# Notebook: a minibinder on a lipocalin-like domain from Roseateles

The surface the binder covers is mostly a face of β-strands with loops at its edges. It mixes a greasy patch of leucine, valine, phenylalanine, isoleucine and tryptophan with a small glycine-and-alanine stretch, and it carries arginines and a lysine close by. The target is a lipocalin-like domain-containing protein from Roseateles, and the binder is a 94-residue minibinder. Every structure and every binding outcome below is a computed prediction drawn from a modelled interface, not a measurement.

Target sequence: MKTMTLLRRRLTLAGLLGMAGLASAQQPDSARPPVLVGHWRRTRIVLEEPVDDHLTLGADGRMTTWQVKATSRSTPQAGRWRVLEGQLMLQVPGEAEGGAPYFIHEGRLVFPNIPNRRQFWERMP

Starting binder sequence: SIRKATVSSTLNGDNFTLEIFNDPDDPDDLTVTIEAEDGDYEIISAKYIDPDDGIIRIEFKDDDGKKYEILVAIDYFFGFFTVNFKPPRPIDDQ

The predicted pose of the binder on its target:
């Protein structure tokens, strides 16, 4: 029982996981479109003070985000990014992956489904 | 589902933390707790004053009954919170 059962269990698990994993690993859409790579900034008014939101998207799938206010800067959060079915997906450690539809308009990054926002994200030099 | 935001600030040199629990499906379901290193404070009220921009006014008091307010803006971005706040200020006209 012991030797044959272990062999069967390993082969069954490897076969199922390997086939499903290989079939799911293909990337028909670009997961990291070059047009999104860079440093993006949005300025908004929060509690009557300007706040700059910063987002960097690296070609290697790394991301960072932070805020700058007149008297303080937040500690940057680092994470991962990818595009999935027309959505920009971001994930920082300890949080669920979040996504939003996006488009590029005249070199600006726009999230059309984020409500009551007229500000575009500008690419930083 | 219930979300938690954390604010860490100071009042007269005393560090305190607010934990703000909100339900995106029920804006009236808003609970706030306060803990400080030195003082004892009590939450009097917490409510949205601008729900579209996620702005909450939190009123709290110290042992002597002196009241303070703190304004907090909670913004959802890609499924997680960004939190901005002003320092607490006294409400002296009570």
């Amino acid at each position: 029982m012991k030797t044959m059962t272990l062999l069967r269990r390993r082969l069954t698990l490897a076969g199922l996981l390997g086939m499903a994993g290989l079939a799911s690993a293909q990337q028909p859409d670009s997961a990291r479109p070059p047009v999104l790579v860079g440093h993006w900034r949005r300025t908004r008014i929060v509690l009557e003070e300007p706040v700059d939101d910063h987002l960097t998207l690296g070609a290697d799938g790394r991301m960072t985000t932070w805020q700058v206010k007149a008297t303080s800067r937040s500690t940057p959060q680092a994470g991962r990014w990818r595009v999935l079915e027309g959505q920009l997906m971001l994930q920082v450690p300890g949080e669920a992956e979040g996504g939003a539809p996006y488009f590029i308009h005249e070199g600006r990054l726009v999230f059309p489904n984020i409500p009551n926002r007229r500000q575009f994200w500008e690419r930083m030099p | 589902s219930i979300r938690k935001a954390t604010v860490s600030s100071t009042l007269n040199g005393d560090n305190f933390t607010l934990e703000i629990f909100n339900d995106p499906d029920d804006p009236d379901d808003l609970t706030v707790t306060i803990e400080a290193e030195d003082g004892d404070y009590e939450i009097i009220s917490a409510k949205y004053i601008d729900p579209d921009d996620g702005i909450i006014r939190i009123e709290f008091k110290d042992d002597d009954g002196k009241k303070y307010e703190i304004l907090v803006a909670i913004d959802y971005f890609f499924g997680f919170f960004t939190v901005n706040f002003k320092p607490p200020r006294p409400i002296d006209d009570q």

In the starting model, the binder's Phe77, Phe78 and Phe80 covered the greasy patch: Phe77 lay against target Phe111, Ile114 and Trp121, Phe78 against Leu88, Leu90, Gly99, Ala100 and Phe111, and Phe80 against Val92. Ile55, Leu71, Ala73 and Lys86 gathered around target Leu47. Asp75 paired with Arg44 and Arg117, Thr82 met Gln67, and Asn84 touched Val46 and hydrogen-bonded to Lys69. This design was the first parent.

## Trial 1: A73P/F78L/F80L

Change: A73P/F78L/F80L. Predicted effect on the binder's hold on the target: looser. The parent was kept. Ala73 had touched target Leu47, while Phe78 and Phe80 had covered the greasy patch. The model did not settle on a reliable placement for the new side chains, so there are no new contacts to explain the result. Nor can the loss be assigned to any one of the three substitutions.

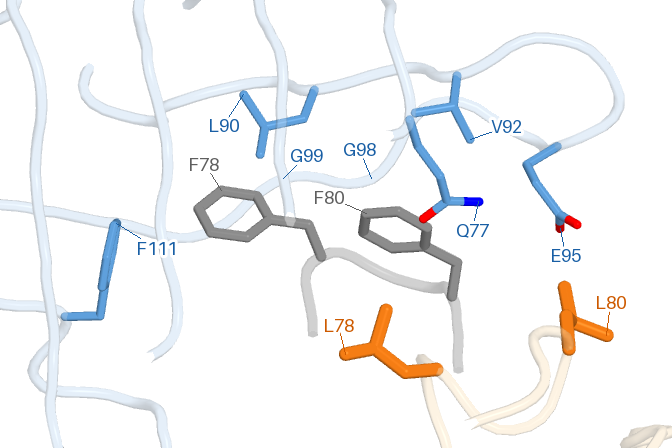
F78L and F80L near target Leu90, Val92, Gly99 and Phe111, with the old side chains in gray, the new ones in orange and the target's residues in blue. Throughout, dashed lines are the polar contacts of just the one model drawn; the description keeps to bonds found in a majority of the models.

## Trial 2: R3K/D75E/F78Y

Affinity of the binder for the target following R3K/D75E/F78Y, with the parent as reference, was predicted to increase. This variant became the new parent. Residue 3 met nothing on the target before or after. Glu75 kept the salt bridge to Arg44 and exchanged Arg117 for Arg42, though it also sat near the like-charged target Asp53. Tyr78 held Gly99 and Ala100, gained Ile114, and gave up Leu88, Leu90 and Phe111. Nearby, Phe77 reached Leu90, Thr82 hydrogen-bonded to Arg44, and Lys86 hydrogen-bonded to the backbone of Leu47. The added polar contacts may have helped, but the substitutions were not separated.

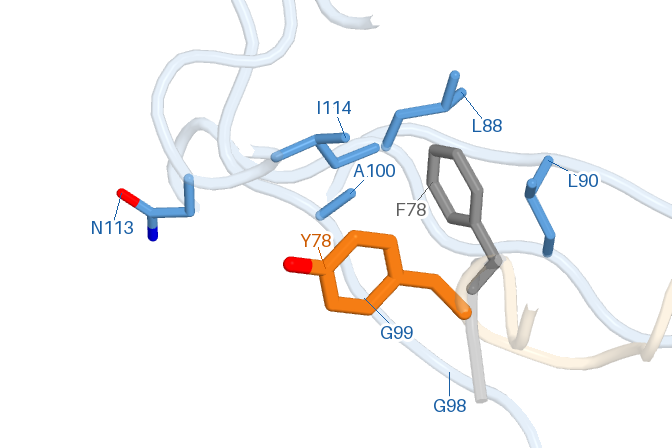
F78Y beside target Leu90, Gly99, Ala100 and Ile114.

## Trial 3: F16Y/L71E/F77D

Entry for the F16Y/L71E/F77D variant of this binder. Predicted verdict: impaired binder. The parent stayed in place. Residue 16 had no target contact either way, and residue 71 only grazed Leu47 in both models. The marked change was at 77, on a central strand: Phe77 had lain against Leu90, Phe111, Ile114 and Trp121, whereas Asp77 formed a salt bridge with Arg42. The binder also shifted, and Glu75 lost its own link to Arg42. One new charge pair probably did not repay the lost greasy contact, though three substitutions came together.

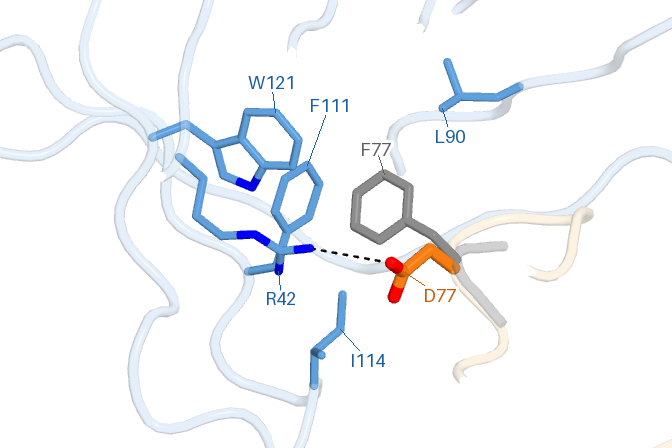
F77D near target Arg42, Leu90, Phe111, Ile114 and Trp121.

## Trial 4: Y78I

Versus the parent, the Y78I variant is probably the stronger binder, and it became the new parent. This loop residue had touched Gly99, Ala100 and Ile114 as tyrosine. As isoleucine it kept all of these and added Leu90, Gly98 and Phe111. The likely reason is that a purely nonpolar side chain suits this greasy pocket better than one carrying a hydroxyl. With a single substitution, the predicted gain belongs to position 78.

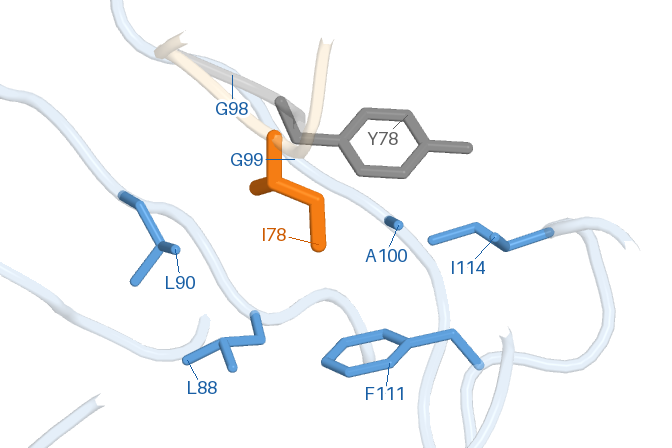
Y78I against target Leu90, Gly98, Gly99, Ala100, Phe111 and Ile114.

## Trial 5: V72I/F77Q/F80S

Change: V72I/F77Q/F80S. Predicted effect on the binder's hold on the target: much looser. The parent was unchanged. Residue 72 stayed at the fringe of Leu47. Gln77 lost the packing on Phe111, Ile114 and Trp121 and made only slight contact with Arg42, Arg44 and Asp53 of the target. Ser80 met nothing where Phe80 had covered Thr65 and Val92. The binder shifted, and Thr82 lost its hydrogen bond to Arg44. Two aromatic side chains had given way to polar ones, which probably stripped away much of the nonpolar contact.

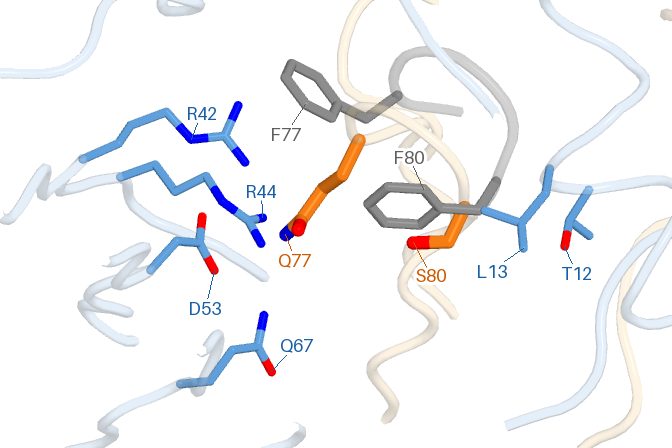
F77Q and F80S near target Arg42, Arg44, Asp53 and Gln67.

## Trial 6: F85H

Affinity of the binder for the target following F85H, with the parent as reference, was predicted to decrease. The parent was retained. Residue 85, on the last strand, made only marginal contact with target Leu47 as phenylalanine and did the same as histidine. The contacts therefore do not explain the result.

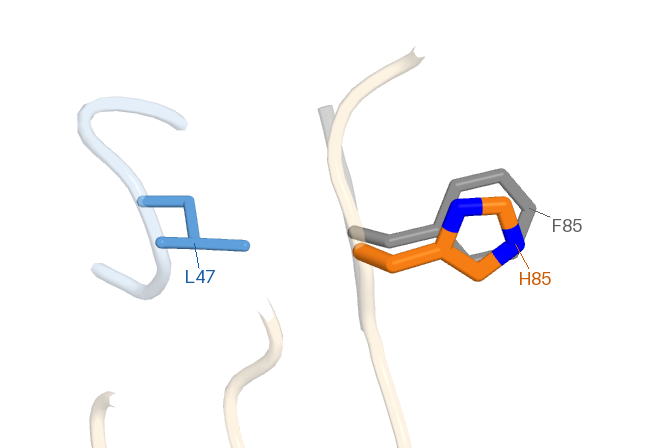
F85H beside target Leu47.

## Trial 7: D53E/Y76T/G79Y

Entry for the D53E/Y76T/G79Y variant of this binder. Predicted verdict: severely impaired binder. The parent was not replaced. The binder's residue 53 kept its salt bridge to target Arg117 as glutamate, and Thr76 lost a faint touch on Gly98. Tyr79 gained a great deal, spreading over Leu90, Val92, Glu95 and Ala96 and hydrogen-bonding to the backbone of Gln91 and Val92. Meanwhile, Ile78 lost Phe111 and Ile114. The bulky tyrosine may have disturbed its neighbor, but the combination leaves the cause open.

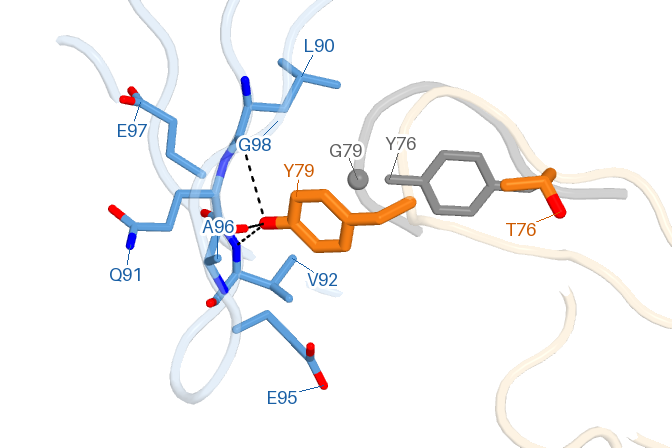
G79Y and Y76T near target Leu90, Gln91, Val92, Glu95, Ala96 and Gly98.

## Trial 8: D53K/F77Q/I78P

Versus the parent, the D53K/F77Q/I78P variant is probably a far weaker binder. The parent carried on. Lys53 lost the binder's salt bridge to target Arg117, as expected when an acid becomes a base. Gln77 only skimmed Arg42, Ile114 and Trp121. Pro78 kept the Gly98 to Ala100 stretch but lost Leu90, Phe111 and Ile114. The binder shifted as well. Charge pairing and greasy contact both shrank, and their shares cannot be told apart.

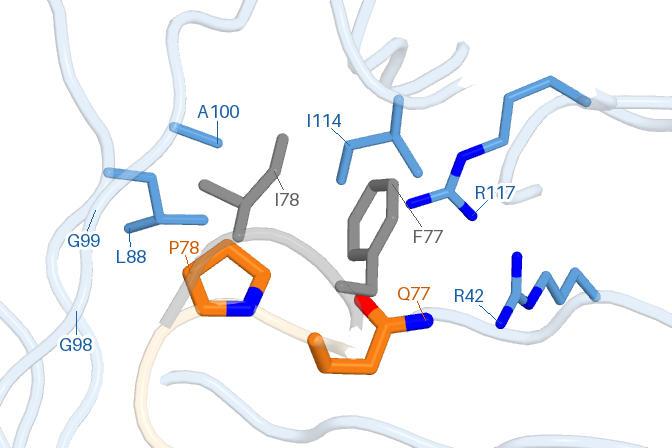
I78P and F77Q near target Arg42, Gly98, Gly99, Ala100 and Ile114.

## Trial 9: V72Q/E75R/F85D

Change: V72Q/E75R/F85D. Predicted effect on the binder's hold on the target: much looser. The parent was left alone. Val72 and Phe85 had been at the edge of Leu47, and Glu75 had paired with target Arg42 and Arg44. The new side chains had no dependable placement, so this is a cautious reading: an arginine facing arginines would be expected to repel them, but the loss cannot be pinned on that substitution.

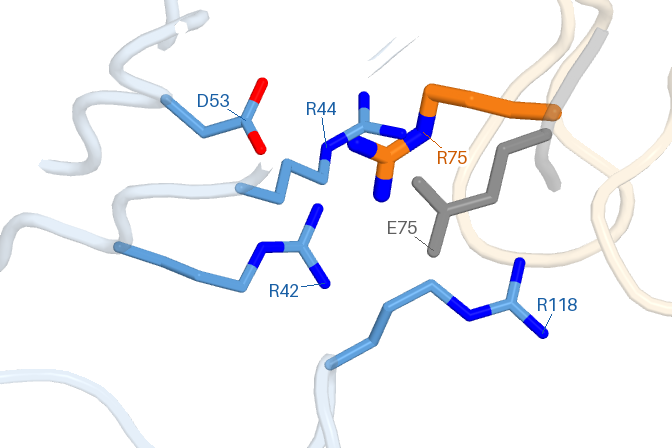
E75R near target Arg42, Arg44, Asp53 and Arg118.

## Trial 10: D53S/I78D/T82S

Affinity of the binder for the target following D53S/I78D/T82S, with the parent as reference, was predicted to decrease sharply. The parent held its place. Ser53 no longer met target Arg117. Asp78 kept only Gly99 from the contacts Ile78 had made. Ser82 still hydrogen-bonded to Arg44 but lost its packing on Gln67. The binder shifted, and Phe77 came away from Trp121. A charged side chain in a greasy pocket is a likely contributor, though not an isolated one.

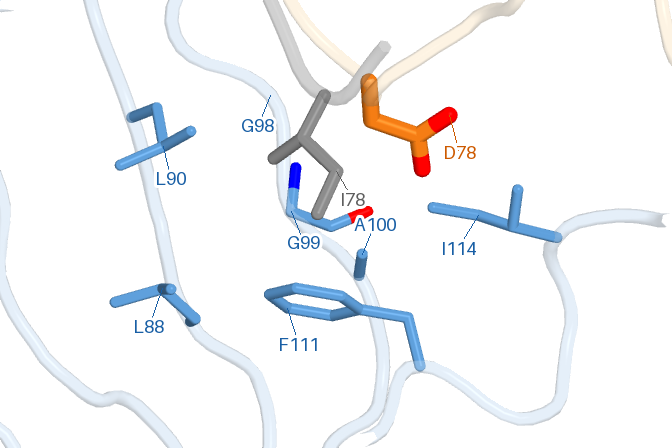
I78D near target Leu90, Gly98, Gly99, Ala100, Phe111 and Ile114.

## Trial 11: N84T

Entry for the N84T variant of this binder. Predicted verdict: impaired binder. The parent was kept. Asn84, on the last strand, had rested on Val46 and hydrogen-bonded to Lys69. Thr84 touched both residues but made no hydrogen bond, and Ile78 lost Ile114. Threonine probably gave up a polar link without supplying enough nonpolar surface to make up for it.

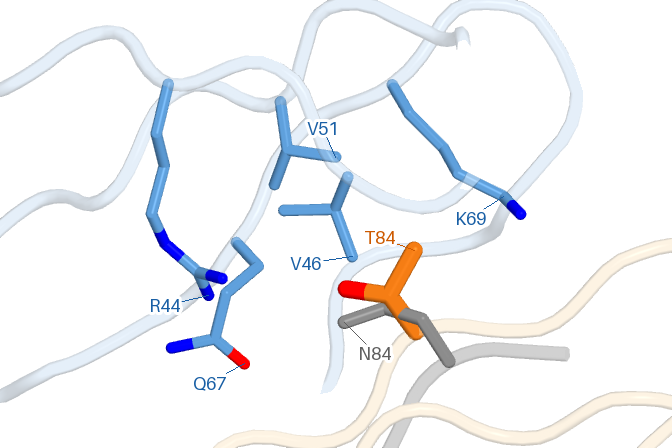
N84T near target Val46, Val51, Gln67 and Lys69.

## Trial 12: F81W

Versus the parent, the F81W variant is probably an equally good binder. It was not carried forward. Phe81 had met nothing on the target, while Trp81 lightly touched Gln77 and Glu95. Phe80 also gained Leu90. These additions were apparently too slight to matter.

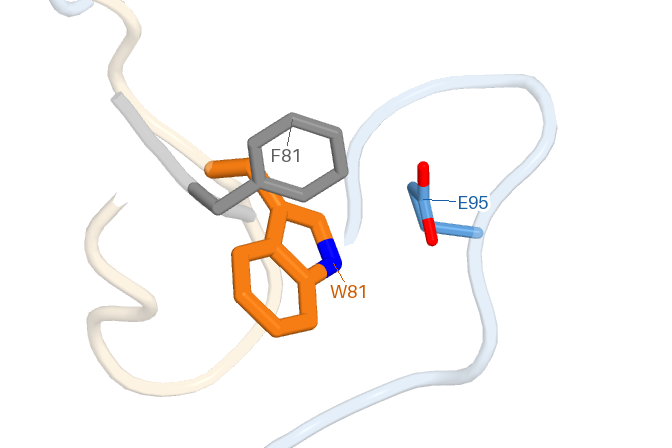
F81W beside target Glu95.

## Trial 13: L71T/E75R/I78V

Change: L71T/E75R/I78V. Predicted effect on the binder's hold on the target: neither tighter nor looser. The parent remained. Thr71 made less of Leu47 than leucine had. Arg75 lost the salt bridges to Arg42 and Arg44 and sat near the like charge of Arg44. Val78 kept Leu90, Gly99 and Ala100 but lost Gly98, Phe111 and Ile114. Asn84 exchanged its hydrogen bond to Lys69 for one to Gln67. The contacts alone would suggest a loss, so they do not explain the even result.

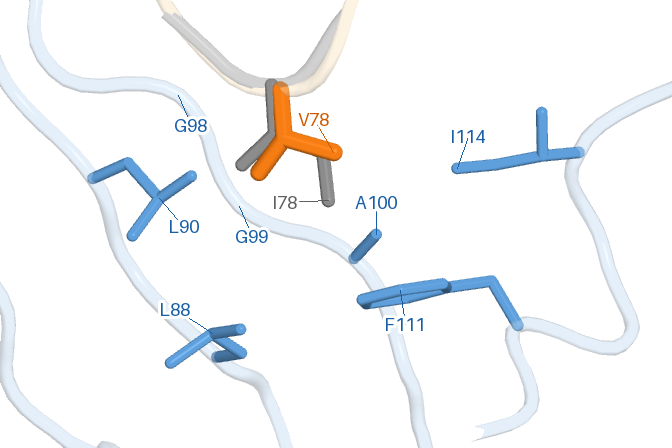
I78V near target Leu90, Gly98, Gly99, Ala100, Phe111 and Ile114.

## Trial 14: L71Y

Affinity of the binder for the target following L71Y, with the parent as reference, was predicted to be maintained. The parent was not changed. Leu71 had packed against target Leu47, and Tyr71 only brushed it. This edge contact seems to carry little weight.

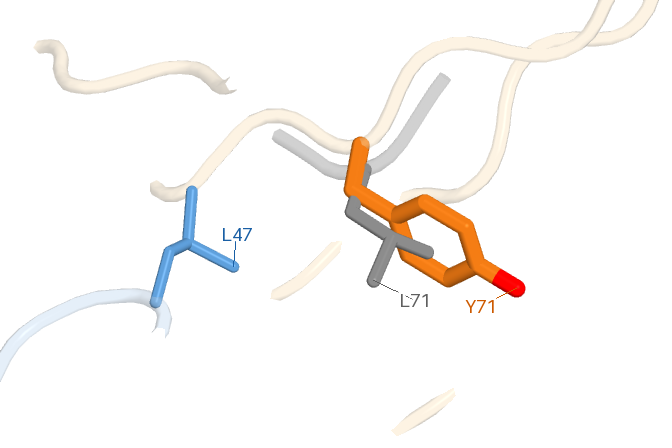
L71Y beside target Leu47.

## Trial 15: I55V/Y76D/G79A

Entry for the I55V/Y76D/G79A variant of this binder. Predicted verdict: equivalent binder. The parent stayed. Val55 still packed on Leu47, Asp76 lost the faint touch on Gly98, and Ala79 settled on Leu90. The binder shifted, and Phe80 gained Met63. The small changes in contact are in keeping with an even result.

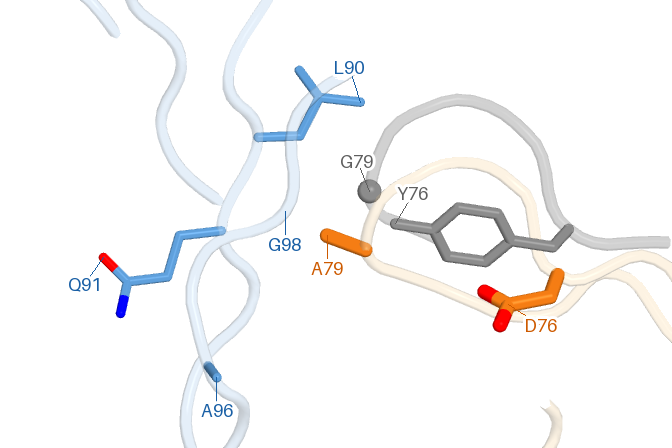
G79A and Y76D near target Leu90, Gln91, Ala96 and Gly98.

## Trial 16: E59V/I70L/N84I

Versus the parent, the E59V/I70L/N84I variant is probably the stronger binder, and it became the new parent. Residues 59 and 70 met nothing on the target before or after. Ile84 gave up the hydrogen bond to Lys69 but packed on Val46, Val51 and Gln67. Phe80 added Met63 and Leu90, and the backbone of Phe81 hydrogen-bonded to Gln77. Against these gains, Glu75 lost Arg42 and Ile78 lost Ile114. The wider nonpolar contact at 84 may be the main help, but the other two substitutions could also have contributed.

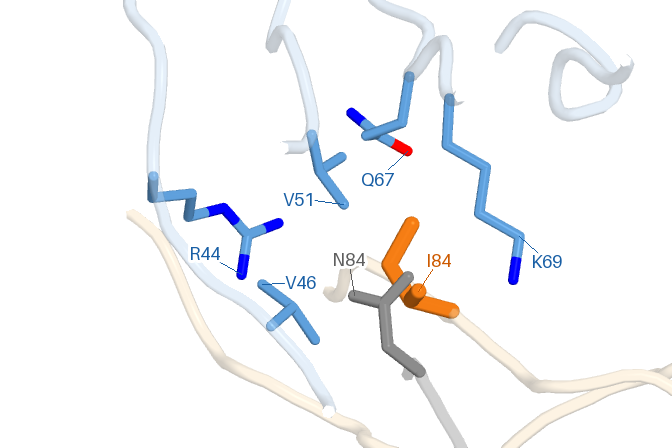
N84I near target Val46, Val51, Gln67 and Lys69.

## The final design

The last variant is the overall best, predicted to bind far better than the starting design. It differs from the start by R3K, E59V, I70L, D75E, F78I and N84I.

Final binder sequence: SIKKATVSSTLNGDNFTLEIFNDPDDPDDLTVTIEAEDGDYEIISAKYIDPDDGIIRIVFKDDDGKKYELLVAIEYFIGFFTVIFKPPRPIDDQ

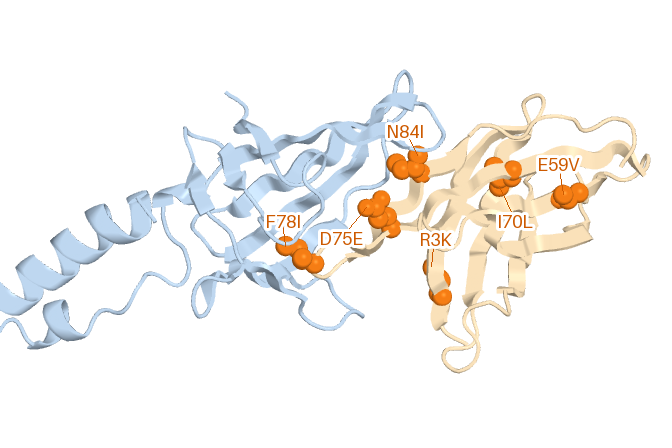
The whole final complex, with the target in pale blue, the binder in pale orange and the side chains that differ from the start as orange spheres.

## What this target wants from a binder

The predictions favor a greasy core at binder positions 77, 78 and 80, set against target Leu90, Val92, Phe111, Ile114 and Trp121. Position 77 is best left as phenylalanine: every variant with a polar or acidic residue there fared worse, though always with other substitutions. Position 78 favors isoleucine, which beat tyrosine on its own. Valine appeared in an even combination, while proline and aspartate appeared in much poorer ones. Phenylalanine at 80 looks worth keeping, since leucine and serine both came in losing combinations.

At 84, a larger nonpolar side chain looks promising against Val46 and Val51. Threonine alone was a step down, and isoleucine came with a gain it shares with two other substitutions.

Near target Arg42 and Arg44, an acid at 75 makes chemical sense and the final design keeps glutamate. Its need is unproven, because arginine there appeared in one much poorer combination and one even one. The binder's Asp53 is also worth keeping as a precaution, since every variant that altered it fell sharply, always in company.

Position 71 seems forgiving, and 81 accepted tryptophan without gain. Position 79 is safer small: alanine came in an even combination, tyrosine in a much poorer one. Phenylalanine at 85 should stay, even though its contacts do not show why. Above all, the predictions warn against trading the greasy core for polar or charged side chains, even when a new salt bridge appears in return.